# Mutating an antibody Fv against the NADH dehydrogenase 24 kDa subunit

The target is the bacterial NADH dehydrogenase (ubiquinone) 24 kDa subunit, or possibly one domain of it.

Target sequence: MVLKVCVGSACHIKGSEQVIQILQKCIKESDMEDRITLKASFCLGNCTEAVSVTVDDGEEVFSLSPQNTAEFFKNIMKKVI

Starting Fv, with heavy chain (HC) and light chain (LC) each numbered sequentially: VH: QVQLVQSGAEVKKPGSSVKVSCKASGGTSTSNNFSWVRQAPGQGLEWMGWIVSIIDDTNYAQKFQGRVIITADESSNTAYMELNSLKSEDTAVYYCAKPGYEERGGKLISQGLAFGIWGQGTMVTVSS VL: DIVLTQTPLSLPVSLGDQASISCRSSQSLLDSKGNTFLHWYLQKPGQSPKLLIYKASNRASGVPDRFSGSGSGTDFTLKISRVEAEDLGVYFCSQTYDISSYTFGAGTKLELK

A model of the two together, with the target as the first chain:
């Protein structure tokens, strides 16, 4: 599974660094380093309200903040198969 | 190197409950990912469930769903396994286990969730 | 649940023999990243299990090189090139491919003839 986090200038201001740090901690502390890869990506100038994250290049775009990132990780961990 | 130390042996009556503790100590990088595995006398290994505290989540084997409760106390690095409505068939050694890592050239390499670290086991005997 | 079938269930040997233990999975244990989530443990009498091989073919730290694992997908083999007395016990295969339900094989007892 590949999680792509938008790091474009608009997303950086909205806390992409904090979201990435929380996701890295979740991957490490759940021992999912072999199953889940975290990558940065650029948005083509279309970051709106929070940090955009996609799963396996899927169409759904998740809107993350430092406050909801752990709950997001819990939900996507159930899909790692 | 991480060590897992479990609570002592217990003798229980049918219909009662047991709660086994597992304390992690030592080592440099321990996750809060604990699994419980049991082994009846002369039998194989049976995974019961895991807990991952950072995501506040547990996962139980279907056989134990509704009877097992796995909890953790992050401040003491201790996990607990409670098994309710005990039967004679629950007589077993109960192990806690954690995923292991290889250290290679100063890097930690995952063992794919394989249980690299095991507690000493706790004998639970259920008899009338 | 993913069923792991070990053969043989009992393997009588003489010291110095080669030994070979099979584990067959009811479904593939290979993920899209190329990792295989099949592991091997040795349990000596009165002891906790000990990890020998992880991800099909990787020896855990402190495991002698006479132990080797092979296979991918559904068919896996553990080999011991020269059995020593300390190798006697029960060998289990295990899978962590399905994180909702980890499973073990029934075990293979390596014992003296």
């Amino acid at each position: 599974m590949v999680l792509k986090v938008c790091v474009g200038s608009a997303c950086h201001i909205k806390g992409s660094e904090q979201v990435i740090q929380i996701l890295q901690k979740c991957i490490k502390e759940s021992d999912m380093e072999d199953r889940i890869t975290l990558k940065a990506s650029f948005c083509l100038g279309n970051c709106t309200e929070a940090v955009s994250v996609t799963v396996d290049d899927g169409e759904e775009v998740f809107s993350l903040s430092p406050q909801n990132t752990a709950e997001f990780f819990k939900n996507i961990m159930k899909k790692v198969i | 190197q991480v060590q897992l130390v479990q609570s002592g042996a217990e003798v229980k009556k049918p219909g009662s409950s047991v709660k086994v503790s597992c304390k992690a100590s030592g080592g440099t990088s321990t996750s809060n990912n604990f699994s419980w595995v049991r082994q009846a006398p002369g039998q194989g290994l049976e995974w019961m469930g895991w807990i991952v505290s950072i995501i506040d989540d547990t996962n139980y084997a279907q056989k134990f769903q509704g009877r097992v409760i796995i909890t953790a106390d992050e401040s003491s690095n201790t996990a607990y396994m409670e098994l309710n409505s005990l039967k004679s068939e629950d007589t077993a050694v109960y192990y806690c286990a954690k995923p292991g890592y290889e250290e290679r050239g100063g890097k930690l390499i995952s063992q794919g969730l394989a249980f690299g670290i095991w507690g000493q086991g706790t004998m639970v005997t259920v008899s009338s | 649940d993913i069923v792991l079938t070990q053969t043989p269930l009992s393997l009588p040997v003489s010291l110095g023999d080669q030994a070979s233990i099979s584990c067959r999975s009811s479904q593939s244990l290979l993920d899209s990243k190329g990792n295989t989530f099949l592991h091997w443990y040795l349990q000596k009498p009165g002891q906790s299990p000990k990890l020998l091989i992880y991800k099909a073919s990787n020896r855990a730290s402190g495991v002698p090189d006479r132990f080797s694992g092979s296979g991918s997908g559904t068919d896996f083999t553990l080999k011991i090139s020269r059995v020593e007395a300390e190798d006697l016990g029960v060998y289990f295969c295990s899978q962590t491919y399905d994180i909702s339900s980890y499973t073990f094989g029934a075990g293979t007892k390596l014992e003296l003839k």

Every structure and outcome described here is a computed prediction, not a measurement.

## Trial 1: LC Y97V

Q: How does LC Y97V, in CDR-L3, compare with the starting design?

A: It ranks lower, so the starting design remains the current lead. LC Y97 rests against target I81, and its backbone hydrogen-bonds to target R35. The short, branched valine may fit this arrangement less well, but the variant has no reliable pose to confirm that.

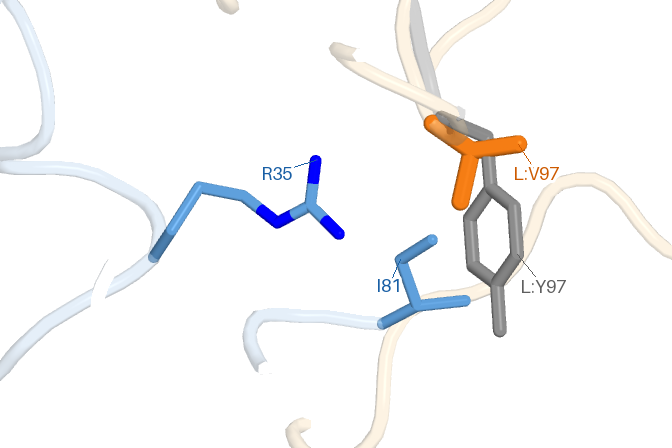
LC Y97V overlaid on the earlier pose near target R35 and I81, with the old side chain gray, the new one orange and target residues blue. Only one of the repeated predictions is pictured each time, with dashes for its possible hydrogen bonds; some don't hold up in repeat predictions, and the text doesn't count them.

## Trial 2: HC I55D + HC D57E

Q: What happens when CDR-H2 takes HC I55D + HC D57E?

A: Predicted affinity is lower, and the pair is dropped. HC I55 lies against target F73, K74 and M77, while HC D57 touches target K74. The variant cannot be placed with confidence. A carboxylate on this largely nonpolar helix surface is plausibly costly, though neither mutation is tested alone.

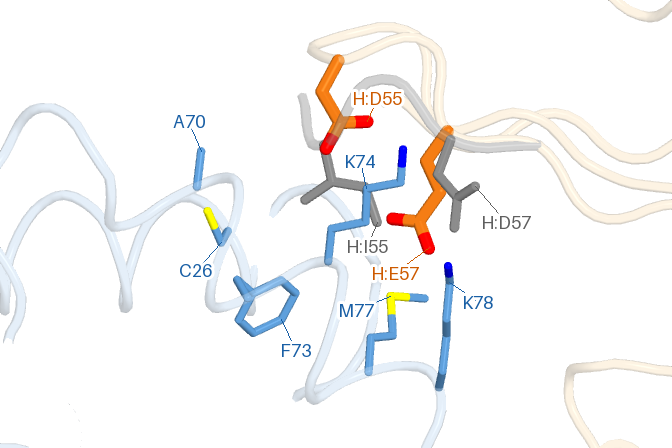
HC I55D + HC D57E overlaid on the earlier pose near target F73, K74, M77 and K78.

## Trial 3: LC N35R + LC Y97D

Q: How does LC N35R + LC Y97D, spanning CDR-L1 and CDR-L3, fare?

A: It ranks about level with the current lead and is not kept. Originally, LC N35 hydrogen-bonds to the backbone of target D34, and LC Y97 contacts target R35 and I81. The variant docks differently: LC R35 bonds to the backbone of target L44 and touches target G45, while LC D97 has no consistent partner. The tie therefore says little about the original site.

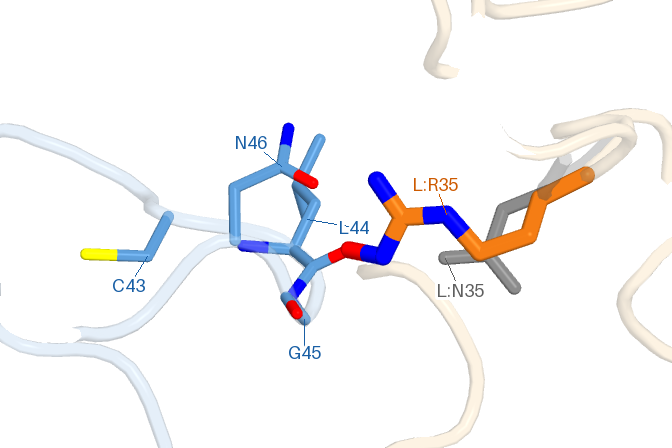
LC N35R near target L44 and G45, with the old binder overlaid on the new pose.

## Trial 4: HC S110P + HC L113F

Q: What does HC S110P + HC L113F do in CDR-H3?

A: The variant scores below the current lead and is set aside. HC S110 hydrogen-bonds to target D34, and HC L113 sits against target D31 and M32. No dependable pose emerges after the change. Proline removes a hydroxyl and restricts the backbone, while phenylalanine adds bulk, so either could disturb the loop's fit.

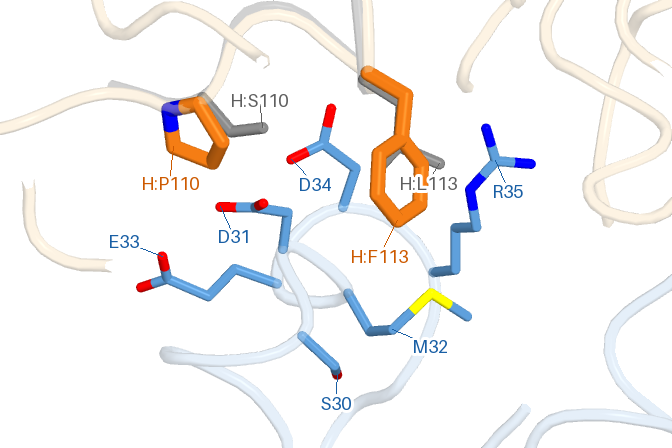
HC S110P + HC L113F beside target residues S30 through R35.

## Trial 5: HC S110G + LC Y97F

Q: Where does HC S110G + LC Y97F, in CDR-H3 and CDR-L3, rank?

A: It underperforms in silico, and the current lead stays. Glycine has no side chain to replace the bond from HC S110 to target D34. Phenylalanine keeps the ring of LC Y97, a neighbour of target I81, but lacks its hydroxyl. The variant's placement is uncertain, and the loss cannot be assigned to one mutation.

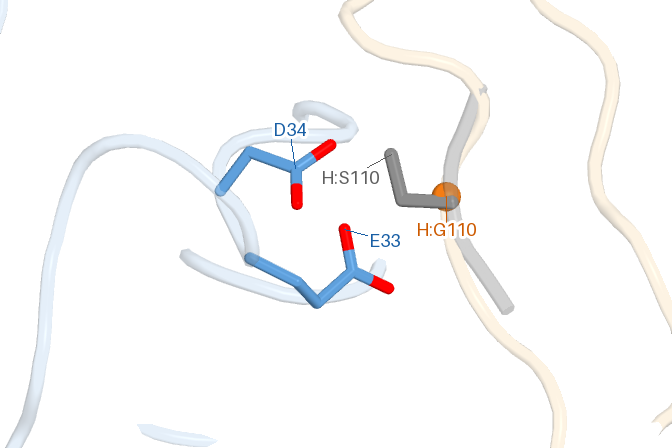
HC S110G overlaid on the earlier pose near target E33 and D34.

## Trial 6: HC S31Y

Q: What is the effect of HC S31Y in CDR-H1?

A: Predicted affinity is about the same, and serine is retained. HC S31 touches target E29, whereas the tyrosine meets target V7, G8 and H12 in a different pose. The large ring finds another surface without any predicted advantage.

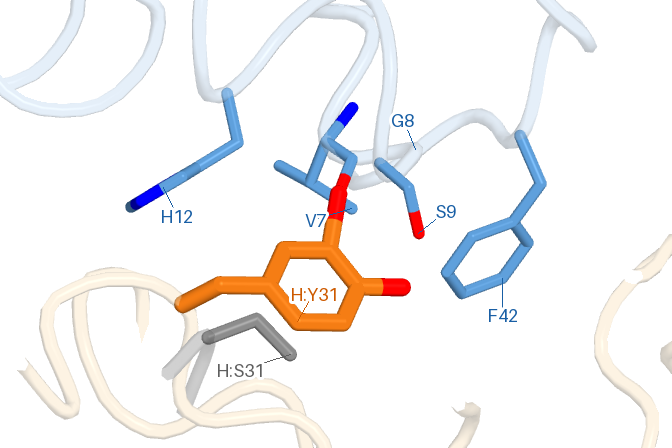
HC S31Y near target V7, G8 and H12, with the old binder overlaid on the new pose.

## Trial 7: LC T96Y

Q: How does the design respond to LC T96Y in CDR-L3?

A: It becomes a poorer predicted binder, so the mutation is discarded. LC T96 hydrogen-bonds to target R35 through its backbone. Tyrosine could in principle make the same bond, but its bulk may push the loop out of position. That remains an inference, since the variant has no well-defined pose.

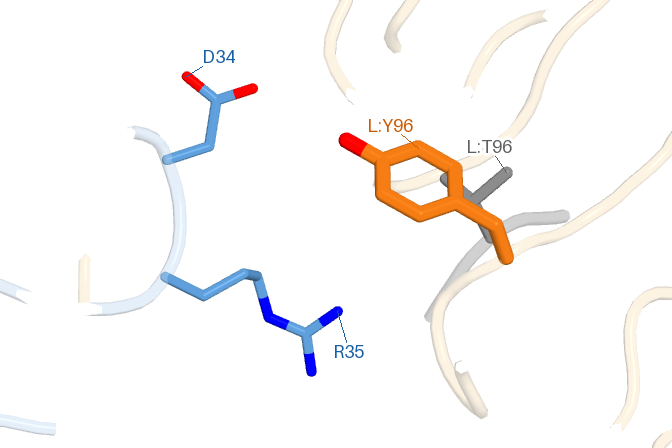
LC T96Y beside target D34 and R35.

## Trial 8: HC D56L + LC I99M

Q: What comes of HC D56L + LC I99M, in CDR-H2 and CDR-L3?

A: The pair ranks lower and is not carried forward. In the current lead, the HC D56 backbone bonds to target K74, and LC I99 leans on target M77. One mutation removes a charge, and the other trades a branched side chain for a flexible one. Without a trustworthy pose, the contacts do not explain the decline.

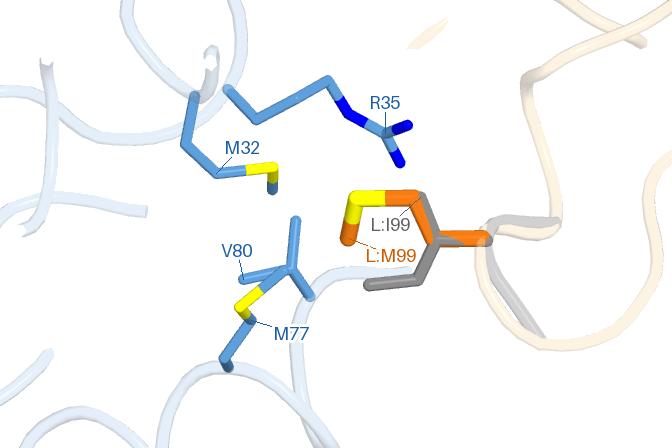
LC I99M overlaid on the earlier pose near target M32, R35, M77 and V80.

## Trial 9: LC I99W

Q: How does LC I99W, in CDR-L3, compare?

A: It roughly ties with the current lead, which stays. Isoleucine contacts target M77, but tryptophan lies against target S41 and F42 in another docking arrangement. The tie is thus no evidence that a large ring fits beside target M77.

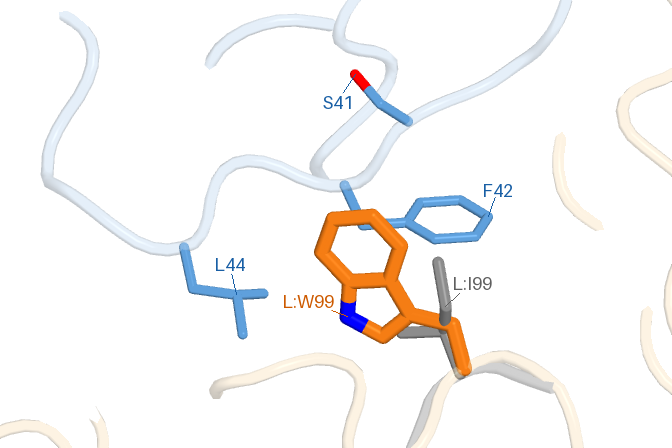
LC I99W near target S41, F42 and L44, with the old binder overlaid on the new pose.

## Trial 10: HC N32L + LC Y97F

Q: What follows from HC N32L + LC Y97F, in CDR-H1 and CDR-L3?

A: Predicted affinity is lower, and neither mutation is kept. HC N32 has no consistent target contact in the current lead, while LC Y97 meets target R35 and I81. The variant yields no reliable pose. Both pairs containing LC Y97F underperform, which casts suspicion on it, but its partner could be responsible each time.

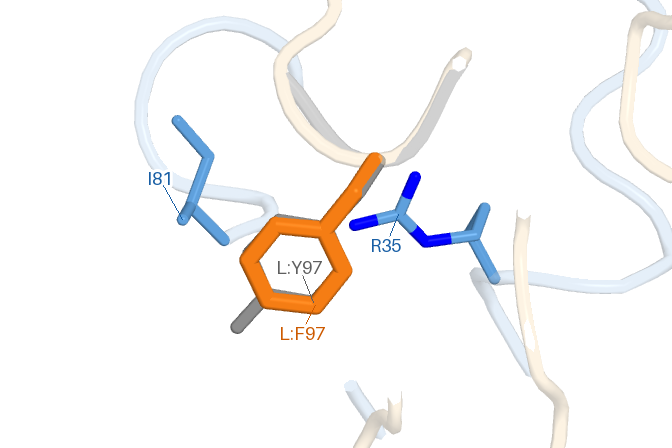
LC Y97F overlaid on the earlier pose near target R35 and I81.

## Trial 11: HC W50L + LC F37P

Q: How does HC W50L + LC F37P, in CDR-H2 and CDR-L1, perform?

A: It scores below the current lead and is dropped. HC W50 presses against target M77, and LC F37 against target D34 and R35. The variant cannot be placed reliably. Losing two aromatic side chains probably reduces packing, and proline may also distort the backbone, but this trial cannot separate those effects.

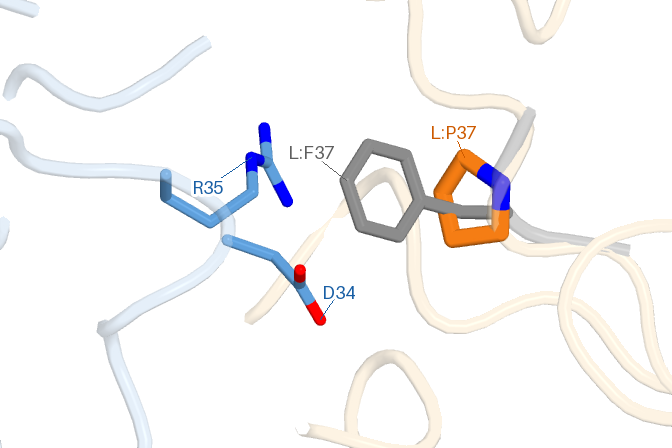
LC F37P overlaid on the earlier pose near target D34 and R35.

## Trial 12: HC S110H

Q: What does HC S110H do in CDR-H3?

A: The ranking is essentially unchanged, so serine stays. In place of serine's bond to target D34, histidine touches target L44 and bonds to its backbone in a different pose. No variant tried at HC 110 confidently retains the original pose, which suggests that a small hydrogen-bond donor suits it.

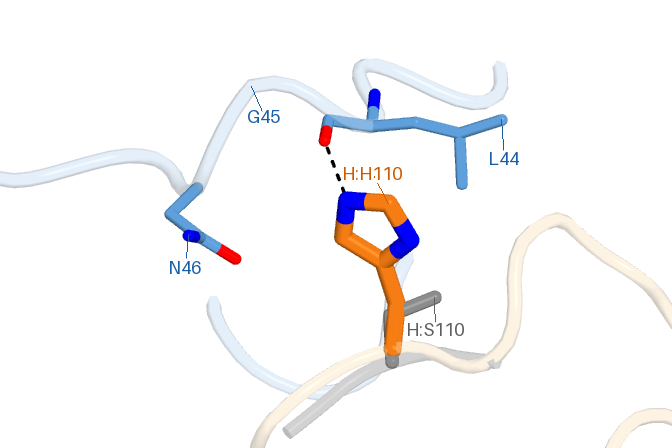
HC S110H near target L44, G45 and N46, with the old binder overlaid on the new pose.

## Trial 13: HC V52I

Q: Where does HC V52I, in CDR-H2, rank?

A: It ranks higher and becomes the current lead. Valine touches target S30, and isoleucine keeps that contact while also reaching target M77. Elsewhere, LC K33 gains contact with target R35. The extra carbon probably fills space beside the nonpolar methionine while preserving valine's branched shape.

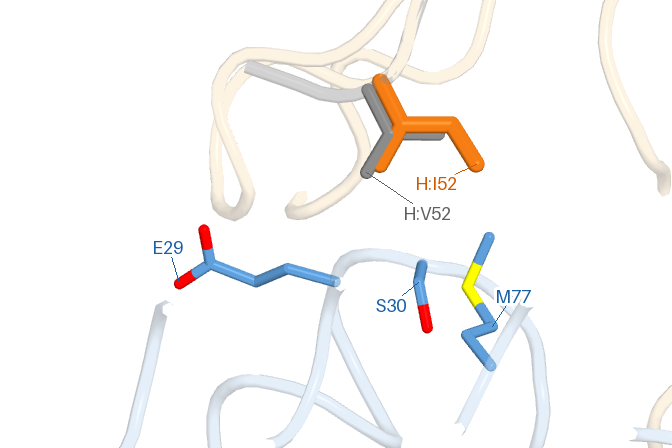
HC V52I beside target E29, S30 and M77.

## Trial 14: HC T30L + LC Y97H

Q: What happens with HC T30L + LC Y97H, in CDR-H1 and CDR-L3?

A: The pair scores on a par with the current lead and is not adopted. Leucine loses the contact HC T30 makes with target K28. Histidine only grazes target R35, whereas LC Y97 bonds to it and touches target I81.

LC D31 also loses its salt bridge to target R35, and LC K33 its contact with target D34. In return, target R35 gains hydrogen bonds with LC T96 and the HC G112 backbone, plus packing from HC L113. These gains and losses may roughly cancel.

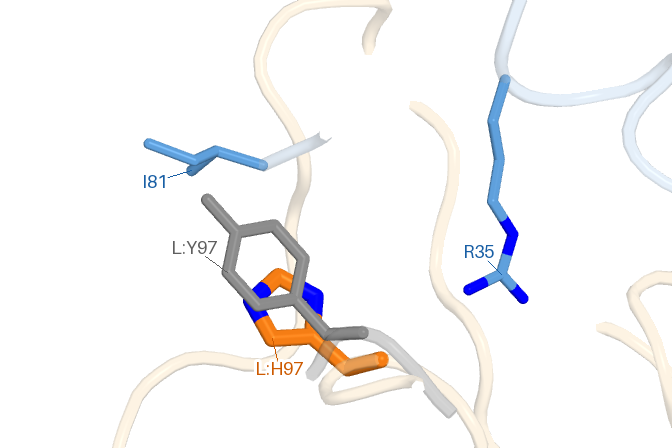
LC Y97H beside target R35 and I81.

## Trial 15: HC Y101R

Q: How does HC Y101R, in CDR-H3, fare?

A: The variant is a better predicted binder and takes over as the current lead. Tyrosine lies against target D31 and E33 and hydrogen-bonds to both. Arginine forms salt bridges with the two and adds a hydrogen bond to the backbone of target K28. Its positive charge and multiple donors likely suit this acidic loop better than a neutral ring does.

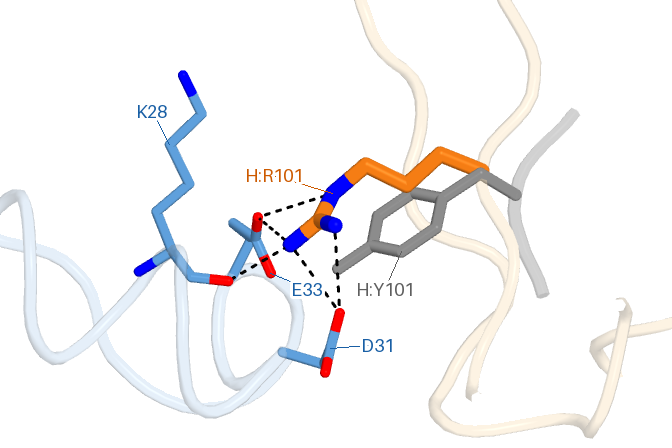
HC Y101R beside target K28, D31 and E33.

## Trial 16: HC N32S + HC I55V

Q: What is the effect of HC N32S + HC I55V, in CDR-H1 and CDR-H2?

A: It outperforms the current lead in silico, and both mutations are carried forward. By this stage HC N32 hydrogen-bonds to target E29. Serine bonds to that residue's backbone, including a backbone-to-backbone link. At HC 55, valine keeps isoleucine's contacts with target F73 and K74 but gives up target M77.

Elsewhere, HC L113 regains contact with target M32, and HC N33 loses its bond to target D31. The smaller serine may let CDR-H1 settle closer to the target backbone, but neither mutation can be credited alone.

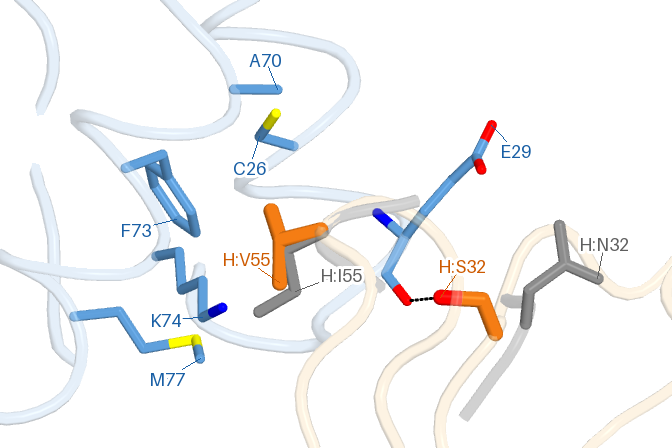
HC N32S + HC I55V beside target E29, F73, K74 and M77.

## Trial 17: LC Y97M

Q: How does LC Y97M, in CDR-L3, compare?

A: Predicted affinity is about equal, and the current lead keeps tyrosine. Methionine preserves both the backbone bond to target R35 and the contact with target I81, while LC D31 gains packing against target R35. In this background, neither the ring nor the hydroxyl appears essential.

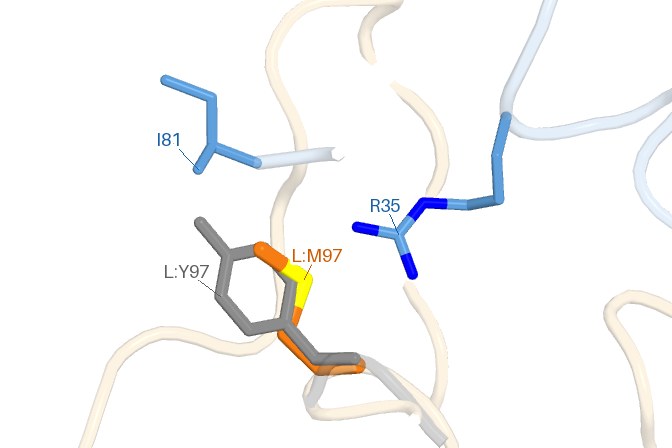
LC Y97M beside target R35 and I81.

## HC N32S + HC V52I + HC I55V + HC Y101R

The best design overall carries these four HC mutations and an unchanged LC. It ranks far higher than the starting design, and its interface is predicted with confidence.

Final sequence: VH: QVQLVQSGAEVKKPGSSVKVSCKASGGTSTSSNFSWVRQAPGQGLEWMGWIISIVDDTNYAQKFQGRVIITADESSNTAYMELNSLKSEDTAVYYCAKPGREERGGKLISQGLAFGIWGQGTMVTVSS VL: DIVLTQTPLSLPVSLGDQASISCRSSQSLLDSKGNTFLHWYLQKPGQSPKLLIYKASNRASGVPDRFSGSGSGTDFTLKISRVEAEDLGVYFCSQTYDISSYTFGAGTKLELK

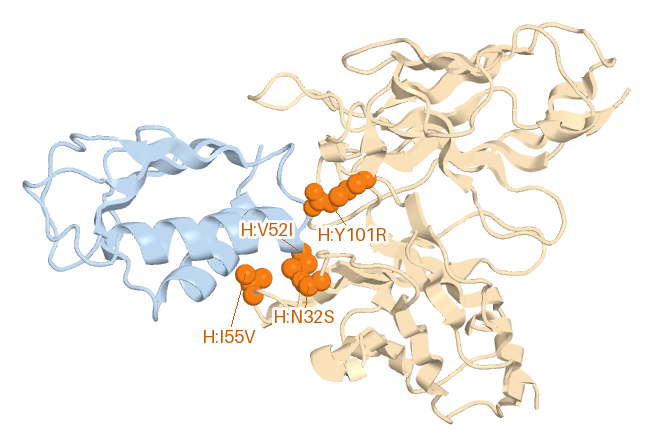
The whole final complex, with the target pale blue, the binder pale orange and side chains that differ from the start as orange spheres.

## What this target wants from a binder

Along the target's D31 to R35 loop, the predictions favor complementary charges. HC R101 pairs with target D31 and E33, LC K55 with target D34, and LC D31 with target R35. Small or polar residues at HC S110, HC G112 and LC N35 hydrogen-bond to target D34, while the backbones of LC T96 and LC Y97 hold target R35. HC L113 and LC F37 supply nonpolar packing.

Around target M77, they favor hydrophobic side chains: HC W50, HC I52 and LC I99, with HC V55 against neighbouring target F73 and K74. On the other helix, HC I54 covers target K25, C26 and E29, and the small polar HC S32 and HC N33 bond to the backbone of target E29 and S30. Beside target I81, tyrosine and methionine serve about equally at LC 97.

The predictions disfavor valine at LC 97 and tyrosine at LC 96. With less certainty, because the mutations come in pairs, they also argue against an acid at HC 55, proline at HC 110 or LC 37, and losing the aromatic side chain at HC 50. Larger rings at HC 31, HC 110 and LC 99 change the modelled pose without improving the rank. Overall, the predictions favor modest size adjustments and matched charges within the existing pose.